# Shaping a minibinder against an Xre-like antitoxin

A tryptophan, with its broad ring and its hydrogen-bonding NH, sits among the leucines and tyrosines of the site considered here. It belongs to the target, an antitoxin Xre-like helix-turn-helix domain-containing protein from Alphaproteobacteria. Every structure and outcome below is a prediction, and none comes from a binding experiment.

Target sequence: MAGTAAKAYARIAAAWRLRNEEAAGLIDVSPRTWARMKAGNWSGRLSKDQLLRISGVTGLYKALHLYFSDPLADEWVGLANAGQSFGGQTPKDVMIGSGLPAILQTRDYVDALRGGV

Starting minibinder, 75 residues: ERELYRRFDRAQAVAERLAGENADTEAGRTILERQGEHAERFERLRGNPRAMKRFVAVLEDQNGQVEIYFRRQAQ

The predicted pose of the binder on its target:
Amino acid sequence: MAGTAAKAYARIAAAWRLRNEEAAGLIDVSPRTWARMKAGNWSGRLSKDQLLRISGVTGLYKALHLYFSDPLADEWVGLANAGQSFGGQTPKDVMIGSGLPAILQTRDYVDALRGGV
Amino acid sequence: ERELYRRFDRAQAVAERLAGENADTEAGRTILERQGEHAERFERLRGNPRAMKRFVAVLEDQNGQVEIYFRRQAQ
């Protein structure tokens, strides 16, 4: 399912208007791998960490669209959050900077908005 | 705890003000809808102070993000 995961991620990265370096960094792929994923012609393997990052980002995307309307649902990751998890940074920058743990924490954060405990 | 209820009420008032000022937008109307649902959801967490505290904190932080969003829309 790496190909399906890669296609889903490319759509999310486009929806969030991630710059190429951001999109590559968020799931820890090289710029070349990201370029191939973005173009839709990538068929290589992803590490377990990379697959988990994509899964977490996909879950976060779904949670955001269940709770918010467009375009806020796609803008949310770029809105600074003063809370303890984000410390005044955007959720996007925290996830890029801190990797899989931050991605999972951010997904759980939005799930709490939806009534998740 | 009474402090969590006070914080909850303040967070809800802020959300209502932000959404009301932007009720002509889909985002504003959606936030008003979610704000209306929050009291029942908060009450369902009764007896679980950790979950109540987390929910209130998330709502407070959401208000900050929503304010940034609407300020960007006004630019």

The binder meets the target with its second and third helices. Each trial makes substitutions in the current lead, the best binder so far, and they are kept only if the variant ranks better.

## Polar contacts on the two helices

What happens with Q to N at position 65, in the third helix? The design ranks far worse. Q65 lies against target W76, L79 and N81, hydrogen bonding to the backbones of W76 and L79 and the side chains of W76 and N81. The variant cannot be placed reliably, perhaps because an amide one carbon shorter cannot reach these partners.

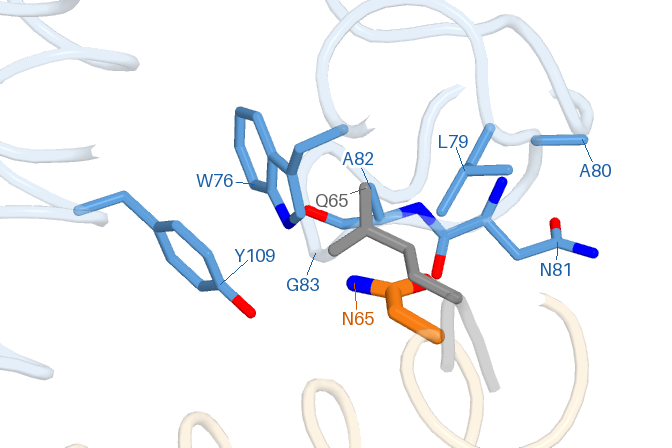
Q to N at position 65, with the old side chain gray, the new one orange, and target residues including W76, L79 and N81 blue. Each close-up shows one of several predicted models, with close polar atoms joined by dashes; a bond that most other predictions lack is treated as absent in the text.

How about R to E at position 41, in the second helix? This is predicted to destabilize the complex greatly. R41 hydrogen bonds to the backbone of target L113 and rests on R114, whereas the variant has no dependable pose. Backbone oxygens at the end of this target helix probably disfavor a negative charge.

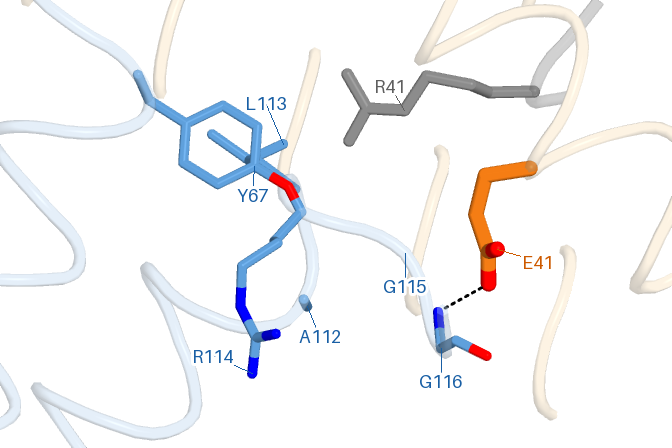
R to E at position 41, beside target L113, R114 and G115.

## The aromatic middle of the site

Suppose we combine A to H at position 27, R to W at position 34 and Q to Y at position 62? The result is far inferior by the score. Originally, A27 meets target S69 and L72, R34 bonds to the backbones of target L66 and Y67, and Q62 touches target F68 and L113. The new rings may crowd the interface, but the placement is uncertain and no single substitution can be blamed.

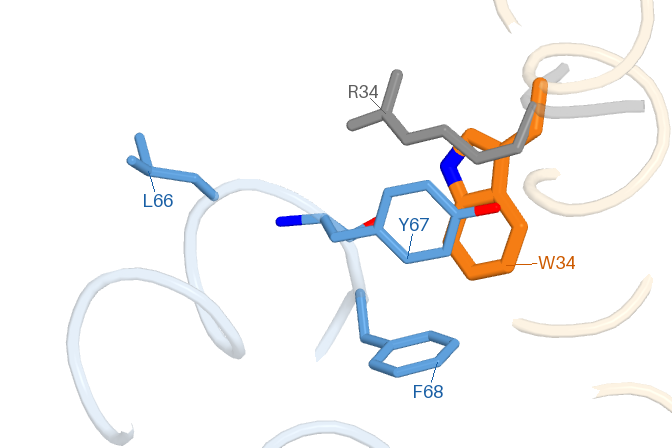
R to W at position 34, laid onto the earlier pose near target L66, Y67 and F68.

What of R to K at position 41, A to M at position 51 and Q to M at position 62? This design ranks better and becomes the current lead. K41 keeps the bond to target L113, and M51 only grazes target G116. M62 retains target F68 and L113 while adding W76, Y109 and V110. A flexible, nonpolar chain plausibly suits that hydrophobic cluster, although the trial does not isolate it.

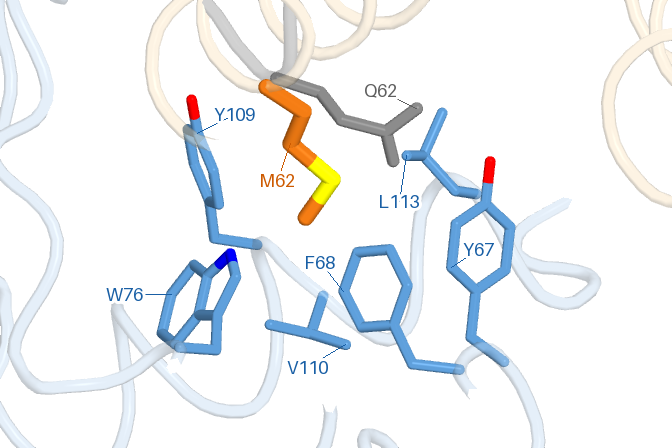
Q to M at position 62, among target F68, W76, Y109, V110 and L113.

Where does V to M at position 58, with Q to L at position 65, leave us? It ranks far worse. M58 stays on target Y109 and L113 and adds a backbone hydrogen bond. L65 still touches target W76 and L79 but makes none of glutamine's hydrogen bonds, a likely cost. Binder M62 also loses target W76 and Y109.

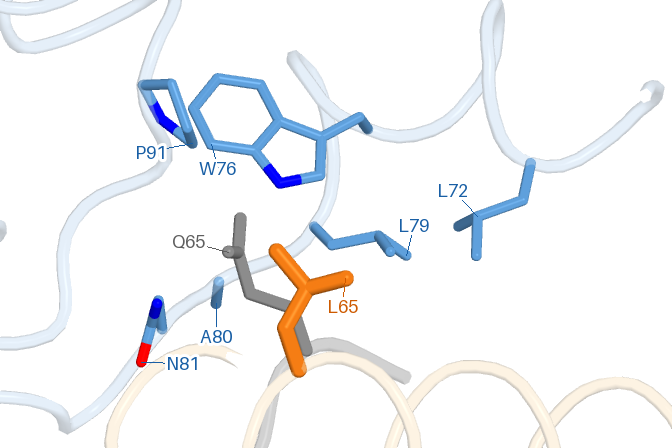
Q to L at position 65, near target W76, L79 and N81.

## Around the target's serine loop

How do E to P at position 26, D to N at position 61 and Y to F at position 69 fare together? They are inferior by the score. P26 makes a backbone hydrogen bond to target S69, and F69 keeps tyrosine's neighbors. However, N61 lacks aspartate's bond to target Y109, and binder M62 slips off W76 and Y109. Either loss could matter.

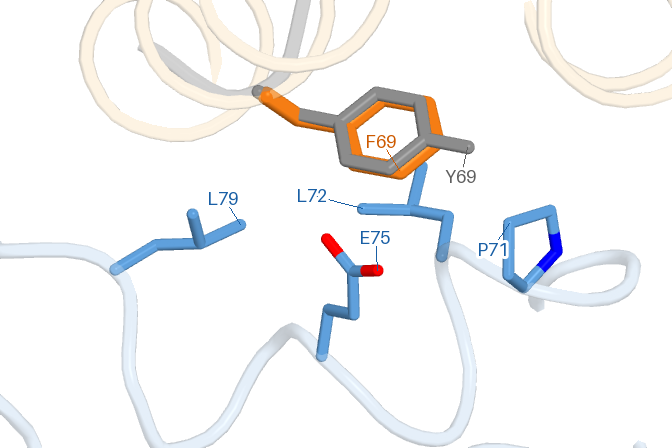
Y to F at position 69, against target P71, L72, E75 and L79.

What does A to V at position 27 do alone? It is predicted to stabilize the complex and is carried forward. Both residues bond through the backbone to target S69 and touch L72, while binder D61 now also leans on target Y109. Valine may cover the leucine more fully, though its list of partners is unchanged.

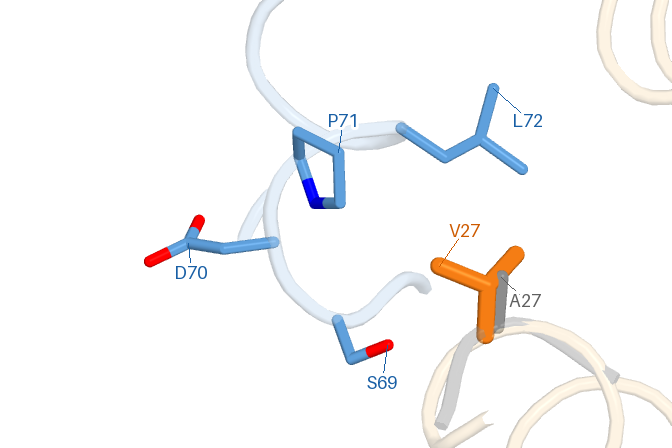
A to V at position 27, beside target S69 and L72.

And next door, E to Y at position 26? The design ranks far worse. E26 rests on target S69 and makes a backbone hydrogen bond to it; the variant finds no convincing fit. Tyrosine offers the same backbone, so these contacts leave the size of the drop unexplained.

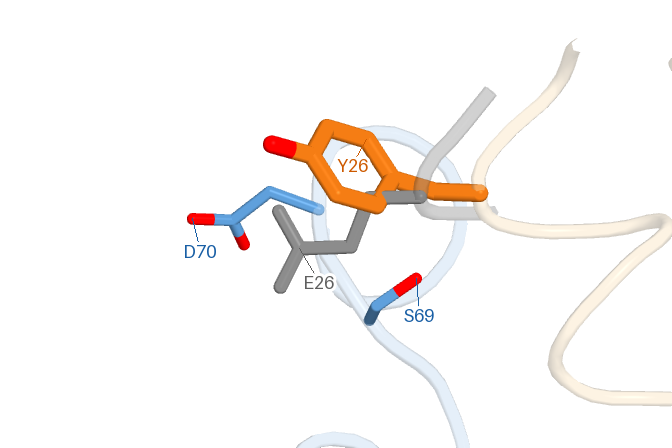
E to Y at position 26, near target S69 and D70.

## The two ends of the interface

What follows from K to D at position 41? A large destabilization of the complex is predicted. K41 bonds to the backbone of target L113 and lies along R114, but the aspartate variant has no reliable placement. As with glutamate, negative charge seems unwelcome here.

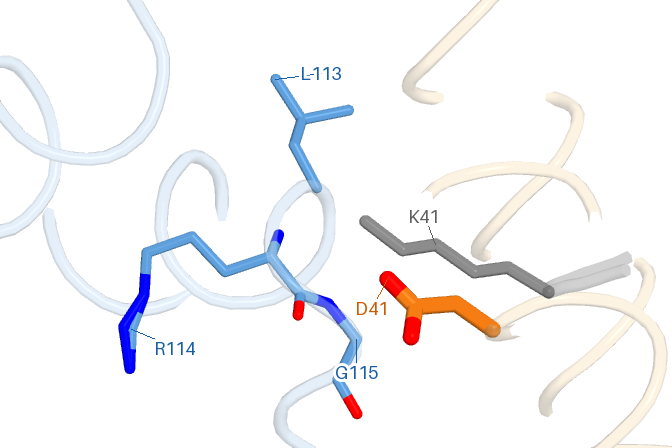
K to D at position 41, by target L113, R114 and G115.

At the other end, how does Y to R at position 69 compare? It is far inferior by the score. Binder Y69 spreads over target P71, L72, E75 and L79, and with arginine the pose becomes uncertain. Any attraction to E75 apparently cannot replace a ring on this mostly nonpolar patch.

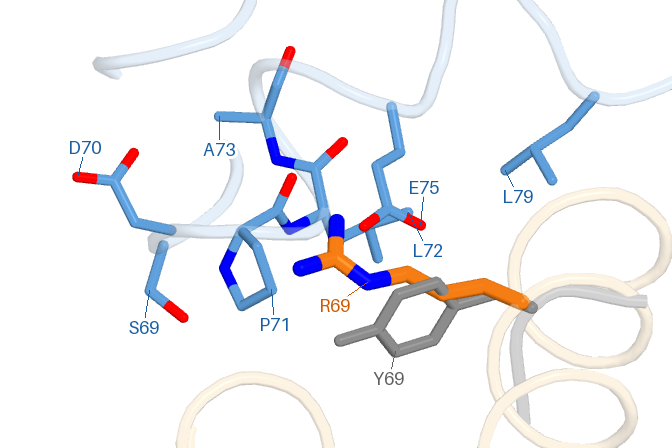
Y to R at position 69, laid onto the earlier pose by target P71, L72, E75 and L79.

What if R to L at position 34 and R to I at position 54 accompany Y to Q at position 69? The variant ranks far worse and cannot be docked with confidence. In the current lead, R34 bonds to the target backbone at L66 and Y67, and R54 does so at D108. Nonpolar side chains cannot do this, and the Y69 ring goes too, so the causes remain entangled.

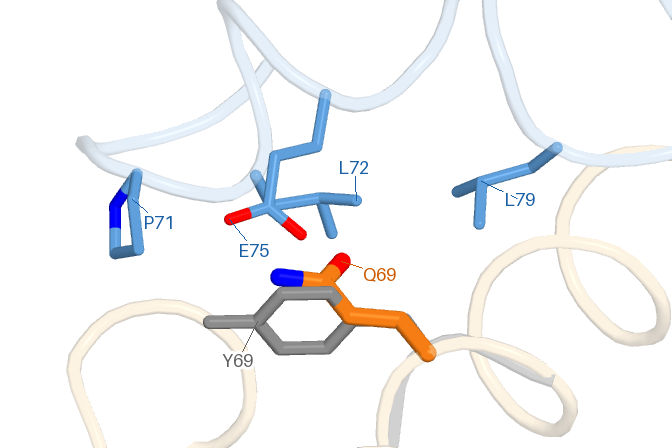
Y to Q at position 69, laid onto the earlier pose near target P71, L72, E75 and L79.

## Along the rim

How does D to L at position 61 turn out? It is predicted to destabilize the complex sharply. Leucine touches target N81, F86 and Y109 and bonds through its backbone to N81, but gives up the hydrogen bond to Y109. Binder Q65 also loses its bond to the W76 backbone. The polar losses appear to outweigh the new packing.

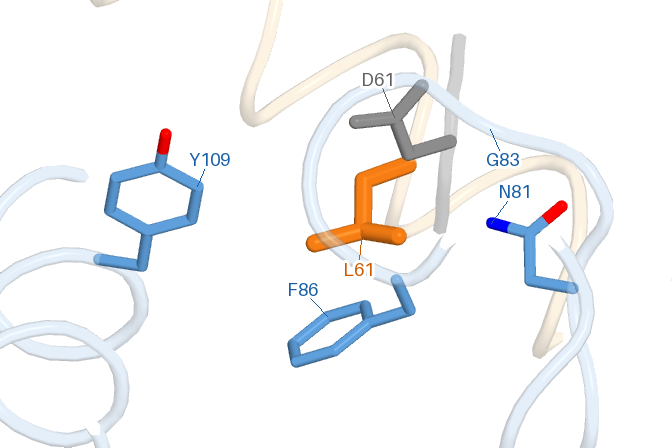
D to L at position 61, among target N81, G83, F86 and Y109.

What about E to L at position 26, V to W at position 27 and I to R at position 68? Together they rank far worse. The old residues touch target S69, L72, and L79 with A80, respectively, and no trustworthy pose emerges for the new ones. Bulk at 27 or charge at 68 could contribute, as could losing E26.

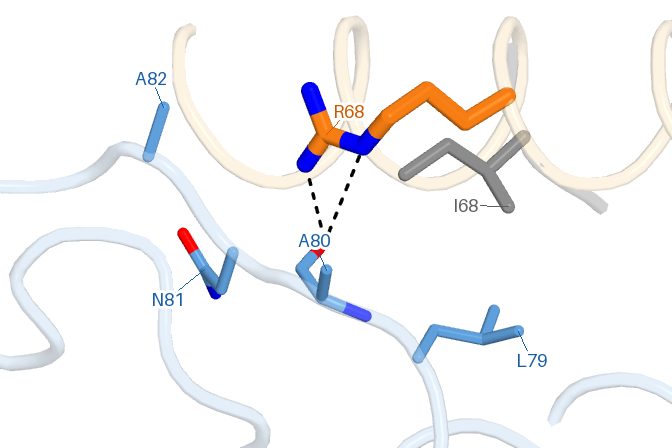
I to R at position 68, near target L79, A80 and N81.

Does V to T at position 27 make a difference? Yes, it ranks worse. Threonine still touches target L72, but the backbone bond to S69 disappears. Since the two side chains have similar shapes, the position seems to prefer a methyl to a hydroxyl.

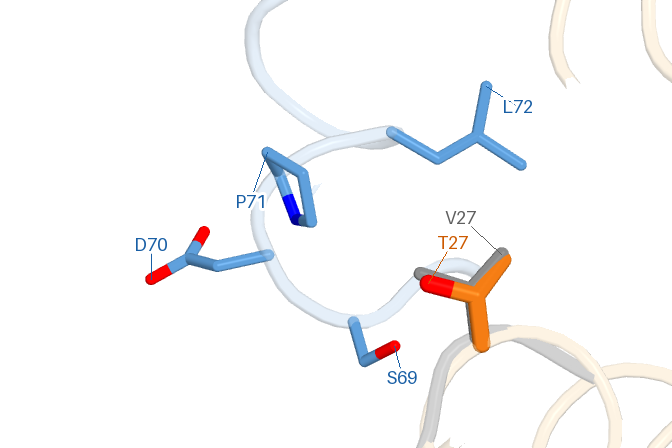
V to T at position 27, beside target S69 and L72.

And D to E at position 61? It is superior by the score and joins the current lead. Both acids touch target G83 and Y109 and hydrogen bond to Y109. The contacts do not explain the gain, though extra length may ease the bond's geometry.

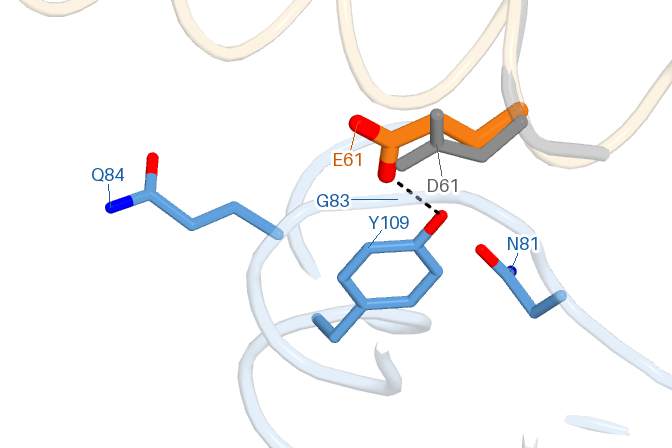
D to E at position 61, near target G83 and Y109.

What comes of R to V at position 44, L to R at position 59 and I to V at position 68? The design is far inferior by the score. Position 44 has no lasting target contact either way, R59 brings charge beside target L113, and V68 loses target A80. Binder T30 and I31 also leave target F68, and Q65 loses a bond to the target backbone, so the cost may be widely spread.

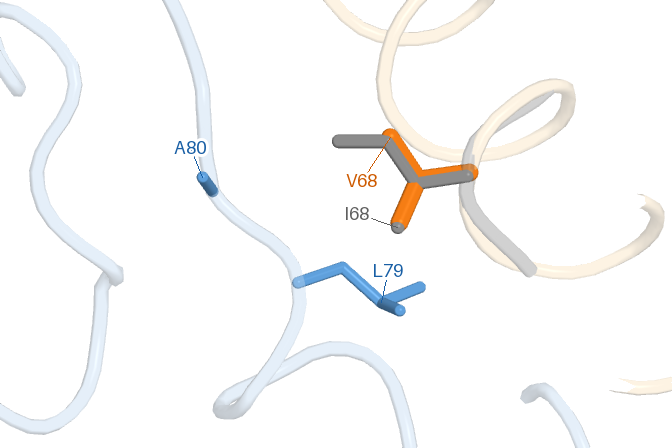
I to V at position 68, next to target L79 and A80.

## Around the target's tryptophan and tyrosines

How do E to T at position 61, Q to M at position 65 and Y to W at position 69 perform? They are predicted to destabilize the complex greatly. T61 bonds to target S85 and Y109, and W69 to target E75. M65, however, packs without hydrogen bonds, and binder I68 loses target L79 and A80. This fits a need for the Q65 network without isolating it.

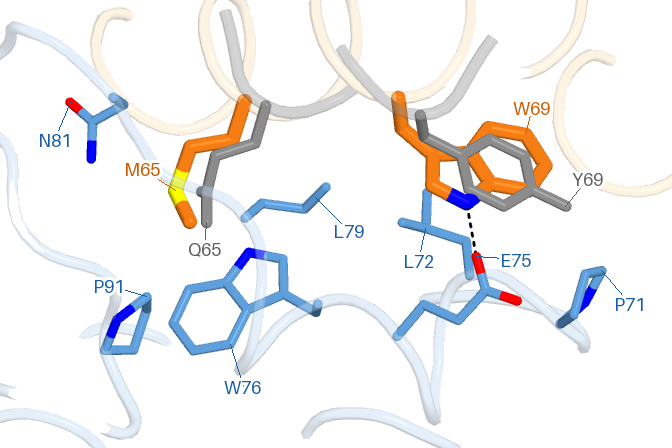
Q to M at position 65 and Y to W at position 69, near target E75, W76, L79 and N81.

What happens with H to L at position 38 and K to N at position 41? The pair ranks better and is kept. L38 trades histidine's hydrogen bond to target Y67 for packing against Y67 and L113. K41 by now only touches target R114, while N41 also bonds to Y67 and the L113 backbone. Binder R44 gains a bond to the R114 backbone. The substitutions may be complementary, with asparagine taking over the polar role that leucine cannot fill.

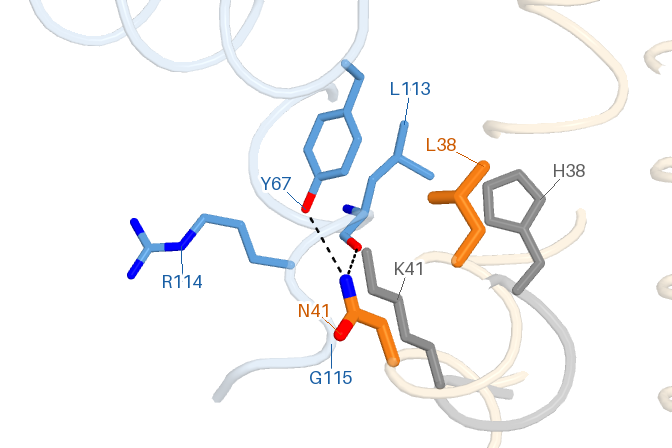
H to L at position 38 and K to N at position 41, by target Y67, L113 and R114.

## The whole interface

The best design carries V27, L38, N41, M51, E61 and M62. It ranks far better than the start, and its interface is confidently predicted.

Final sequence: ERELYRRFDRAQAVAERLAGENADTEVGRTILERQGELAENFERLRGNPRMMKRFVAVLEEMNGQVEIYFRRQAQ

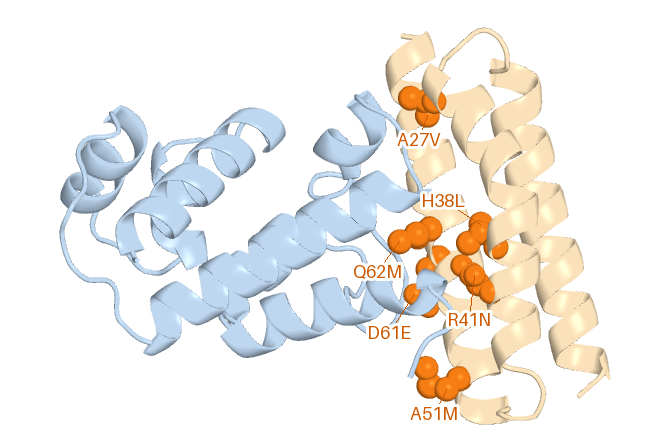
The final complex, with the target pale blue, the binder pale orange and side chains that differ from the start as orange spheres.

On the binder's third helix, the predictions favor glutamine at 65, bonding to target W76, L79 and N81, and an acid at 61, preferably glutamate, facing target Y109. They also favor keeping tyrosine at 69 and, on evidence from combined substitutions, methionine at 62 in the hydrophobic middle.

On the second helix, they favor glutamate at 26, a compact nonpolar valine at 27, and leucine at 38 paired with a hydrogen bond donor at 41. Binder R34 and I68 hold contacts that seem worth preserving, though neither is tested alone. The predictions disfavor acids at 41, a shorter or nonpolar chain at 65, leucine at 61, arginine at 69 and tyrosine at 26. Added hydrophobic contact appears to help most when the target's polar groups keep their partners.